The target was thioredoxin domain-containing protein 17 from Lepeophtheirus salmonis: MKADVHGYEGFLSKVKEMEALGGTLAVLFTGSIDPSSGKSWCPDCVVAEPIVDSVMKDKTEVHFLRVFVGPRDFWKDPQCPFRTNPDTRLKSIPTLIIWKSQSKLDGYDITDPNLIAMLFED

The starting binder was a nanobody (VHH): QVQLQESGGGVVGPGGSLRLACAFSGRTSGIYAIAWFRQTPGEERDFVAAILLDIGLISYGDFVEGRFTITRDNAKNTVNLQMNFLKPEDTADYYCAAYAKVSSRRSKVYWGQGTQVTVSS

Residues are numbered sequentially along each chain, not by an antibody scheme. No binder described here was made or assayed; all structures and binding effects were computed.

The site was mostly helical. The target's Pro43, Val46, Val47, Pro50 and Ile51 formed a nonpolar surface beside a more polar stretch from Tyr108 to Pro113, and the nanobody met them with its framework and all three CDR loops. Each trial changed the parent, the best design up to that point.

## Trial 1: Y99T

The predicted effect of Y99T on binding was highly unfavorable. The binder's Tyr99, in CDR3, had rested against the target's Val47 and Thr111. With threonine, no reliable binding pose emerged, perhaps because so short a side chain could not span those residues. The starting design remained the parent.

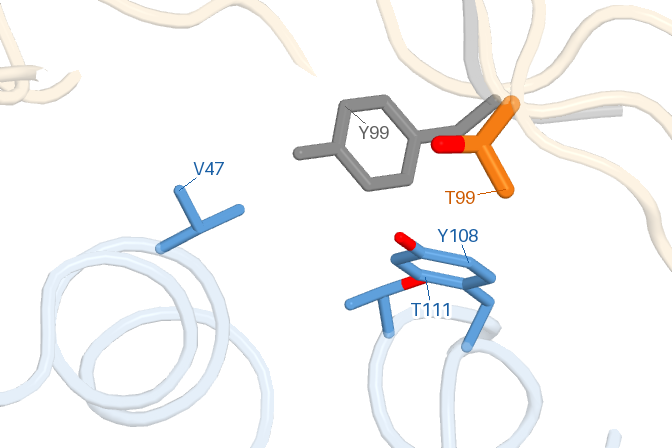
Y99T laid onto the parent's pose near Val47, Tyr108 and Thr111, with the old side chain gray, the new one orange and target residues blue. These views use one predicted model apiece and draw its polar contacts as dashes; the text follows the consensus of the predictions, so the two can differ.

## Trial 2: Y32F

Swapping in Y32F was expected to leave a much weaker binder. Tyr32, in the binder's CDR1, had hydrogen-bonded to the target's Thr111 and Tyr108 backbone while lying against Thr111, Asp112 and Pro113. Phenylalanine lacks only the hydroxyl, yet the variant could not be placed with confidence, suggesting that this polar group mattered. Tyrosine stayed.

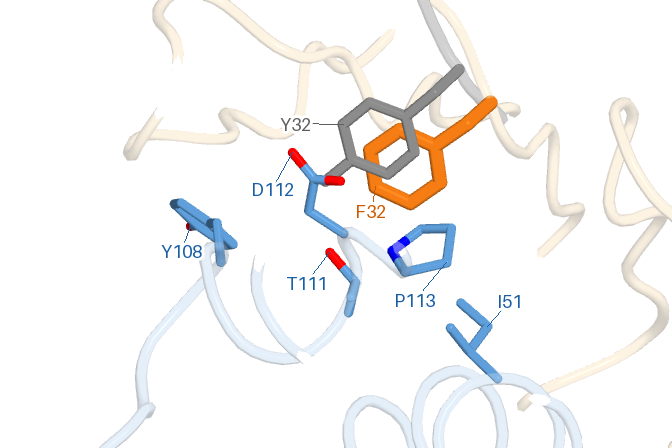
Y32F beside the target's Ile51, Tyr108, Thr111, Asp112 and Pro113.

## Trial 3: A33L

Owing to A33L, the modelled complex strengthened greatly. The binder's Ala33, in CDR1, had made no lasting target contact, whereas leucine reached the target's Ile51 and Thr111. Its branched hydrocarbon probably filled space that a methyl group had left open. This variant became the parent.

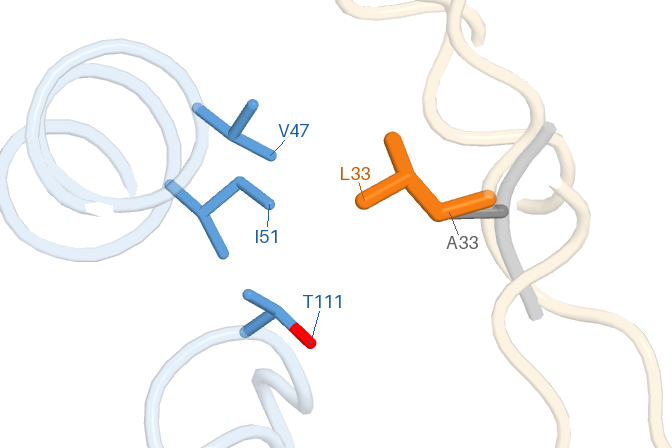
A33L with the target's Val47, Ile51 and Thr111.

## Trial 4: S107W

It seemed that S107W left predicted affinity far lower. The binder's Ser107, in CDR3, had nestled against the target's Tyr108, its backbone hydrogen-bonding to Asp109. Tryptophan instead lay against Asp109 and Leu115 and hydrogen-bonded to Asp112, while the binder's Lys101 lost its salt bridge to Asp112. The bulky indole apparently displaced interactions worth more than those it made, and the change was dropped.

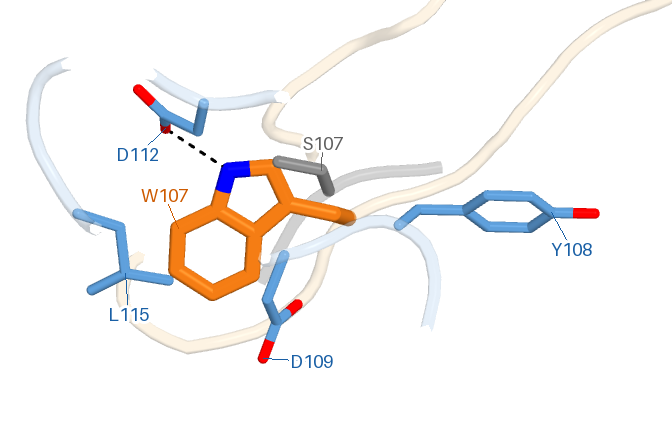
S107W among the target's Tyr108, Asp109, Asp112 and Leu115.

## Trial 5: Y99N

The Y99N variant was predicted to bind much more loosely than the parent. The binder's Tyr99 now sat against the target's Tyr108 and Thr111, and asparagine yielded no dependable pose. A small amide can form hydrogen bonds but presumably could not replace the ring's broad surface. The parent stood.

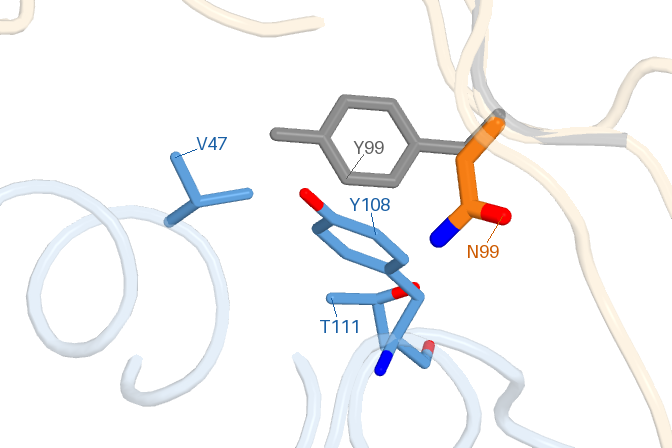
Y99N laid onto the parent's pose near the target's Val47, Tyr108 and Thr111.

## Trial 6: L53F

Applied to this binder, L53F was predicted to benefit binding. Neither leucine nor phenylalanine at this CDR2 position touched the target consistently, so the contacts did not explain the gain. An effect on loop shape was possible but not shown. The new parent carried A33L+L53F.

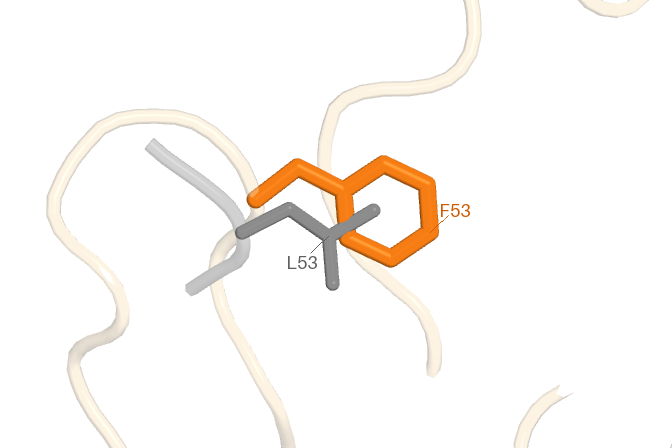
L53F, with no target residue close enough to be drawn.

## Trial 7: L33A

The computed effect of L33A on binding was unfavorable. Restoring alanine removed this position's contacts with the target's Ile51 and Thr111. The binder's Tyr32 also lost its hydrogen bond to the Tyr108 backbone, Tyr99 moved from the target's Tyr108 to Val47, and the binder's Ile55 came against Pro113. Leucine thus appeared to position its neighbors as well as fill space, and it was kept.

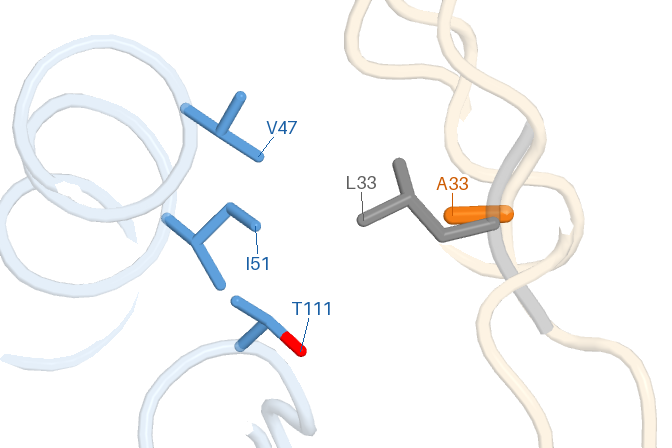
L33A with the target's Val47, Ile51 and Thr111.

## Trial 8: Y32H

Swapping in Y32H gave a weaker predicted binder. Histidine still touched the target's Asp112 and hydrogen-bonded to the Thr111 backbone, but gave up tyrosine's bond to the Tyr108 backbone and its packing against Thr111. A shorter polar ring seemed to do only part of the job. The parent was unchanged.

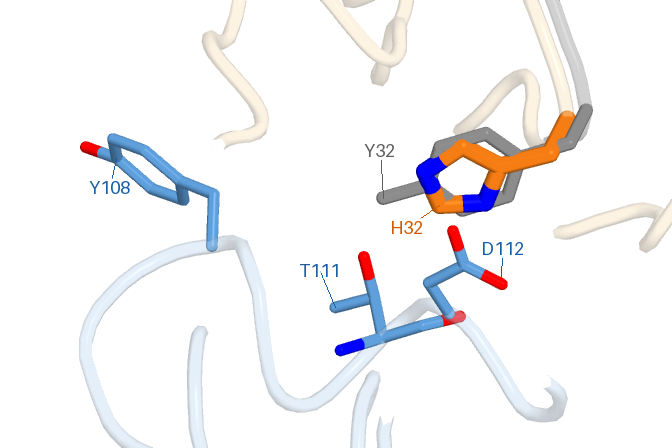
Y32H beside the target's Tyr108, Thr111 and Asp112.

## Trial 9: K101Y

With K101Y, the modelled complex weakened. The binder's Lys101, in CDR3, had formed a salt bridge with the target's Asp112, whereas tyrosine merely leaned on that residue. A neutral ring was probably a poorer partner for the carboxylate than a positive charge. Lysine was retained.

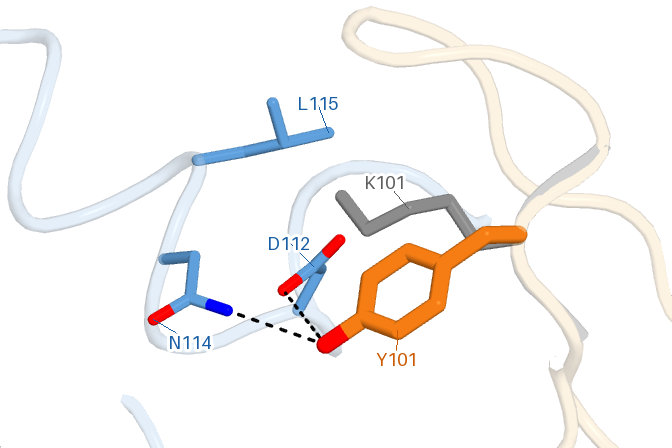
K101Y near the target's Asp112, Asn114 and Leu115.

## Trial 10: Y32L

Y32L appeared to leave predicted affinity much lower. Leucine's side chain could not reproduce the hydrogen bonds from the binder's Tyr32 to the target's Tyr108 backbone and Thr111, and no convincing pose was found. As with phenylalanine, nonpolar bulk seemed insufficient, and the change was discarded.

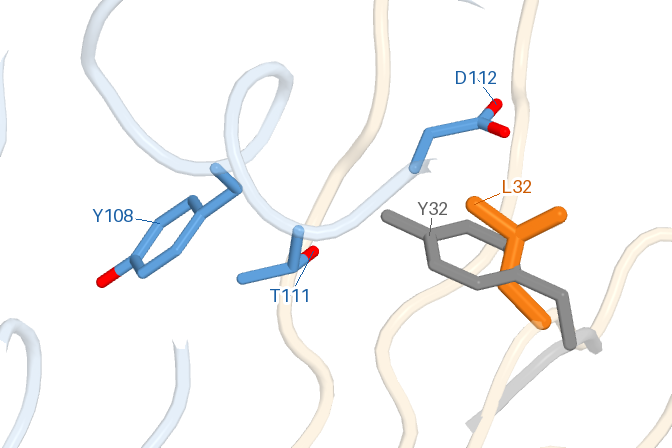
Y32L laid onto the parent's pose near the target's Tyr108, Thr111 and Asp112.

## Trial 11: Y99L

The Y99L variant was computed to bind far more loosely than the parent, and its pose was uncertain. Leucine offered a hydrophobic replacement for the binder's Tyr99, but probably lacked the reach or flat face needed against the target's Tyr108 and Thr111. It was not carried forward.

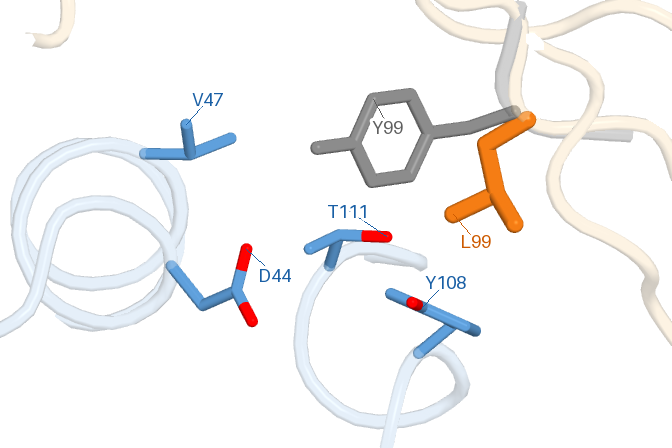
Y99L laid onto the parent's pose near the target's Asp44, Val47, Tyr108 and Thr111.

## Trial 12: Y32N

In this binder, Y32N was predicted to be very detrimental to binding. Asparagine hydrogen-bonded to the target's Thr111 backbone but lost the bond to Tyr108 and the packing against Thr111 and Asp112. The binder's Leu33 also shifted from the target's Ile51 to Val47. Together with the earlier variants, this suggested that position 32 needed both a ring and a polar group. Tyrosine remained.

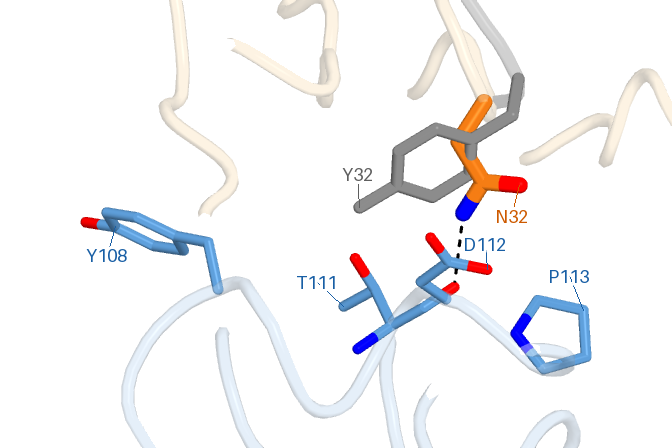
Y32N beside the target's Tyr108, Thr111, Asp112 and Pro113.

## Trial 13: L57F

The predicted effect of L57F on binding was strongly unfavorable. At this CDR2 position, phenylalanine touched the target's Pro50 and Ile51 just as leucine had, but the binder's Leu33 lost contact with Ile51 and Thr111. The larger ring may have pushed that neighboring part of the interface apart. The parent kept Leu57.

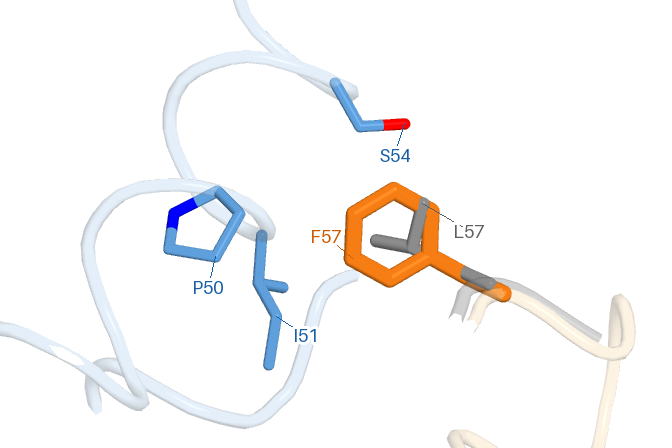
L57F with the target's Pro50, Ile51 and Ser54.

## Trial 14: Y99T

Swapping in Y99T, this time alongside A33L+L53F, was again expected to give a much weaker binder. With the binder's Tyr99 no longer there to meet the target's Tyr108 and Thr111, no trustworthy pose resulted. The earlier gains did not appear to compensate for the missing ring, and the parent stood.

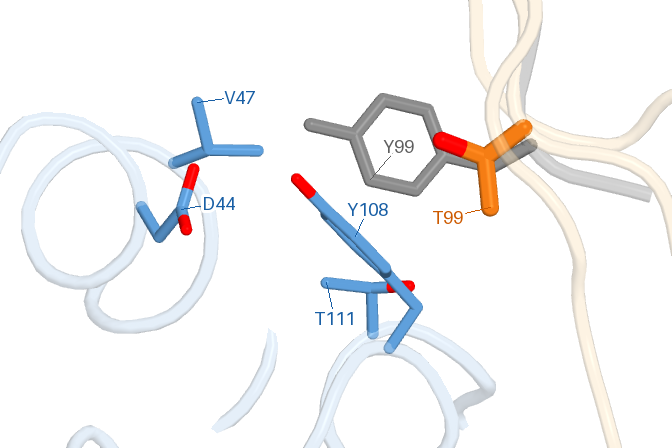
Y99T near the target's Asp44, Val47, Tyr108 and Thr111.

## Trial 15: V109Q

Owing to V109Q, the computed complex strengthened. The binder's Val109, in CDR3, had simply packed against the target's Tyr108. Glutamine preserved that contact and added a hydrogen bond to the same residue, probably because its longer chain supplied both a packing surface and a polar tip. The change was kept.

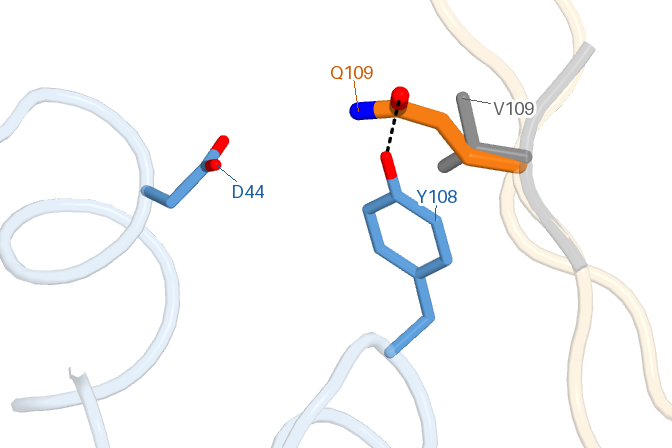
V109Q beside the target's Asp44 and Tyr108.

## What the predictions favored

The best design carried A33L+L53F+V109Q, had a confidently modelled interface and was predicted to bind far better than the starting nanobody. Its sequence was: QVQLQESGGGVVGPGGSLRLACAFSGRTSGIYLIAWFRQTPGEERDFVAAILFDIGLISYGDFVEGRFTITRDNAKNTVNLQMNFLKPEDTADYYCAAYAKVSSRRSKQYWGQGTQVTVSS

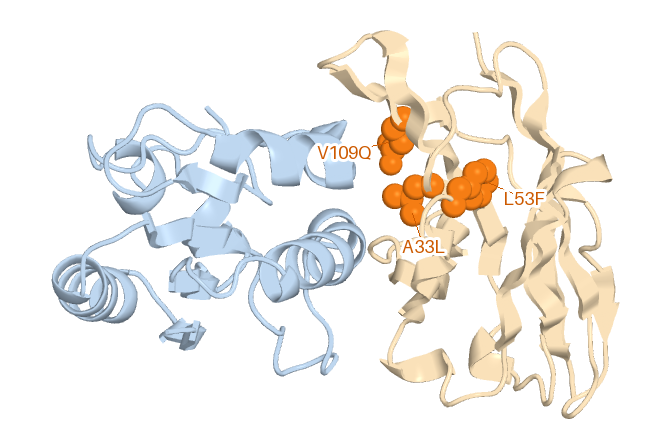
The final complex, with the target pale blue, the binder pale orange and the side chains that differ from the start as orange spheres.

Against the target's stretch from Tyr108 to Asp112, the predictions favored tyrosine at binder position 32, for its ring and hydroxyl, and at 99, where only smaller, nonaromatic replacements were tried. They also preferred a positive Lys101 opposite Asp112, a compact Ser107, and a hydrogen-bonding Gln109 beside Tyr108.

Around the target's Ile51, they favored leucine at binder positions 33 and 57. Phe53 helped without direct contact. The binder's Phe37, Phe47, Leu52 and Ser59 covered more nonpolar surface, and its Glu44 and Asp46 paired with the target's Arg72 and Lys39, but these positions were never varied.

The changes to avoid, by these predictions, were replacing either tyrosine, shrinking Leu33, removing the charge at 101, and placing large rings at 57 or 107, where their own contacts came with losses at neighboring residues.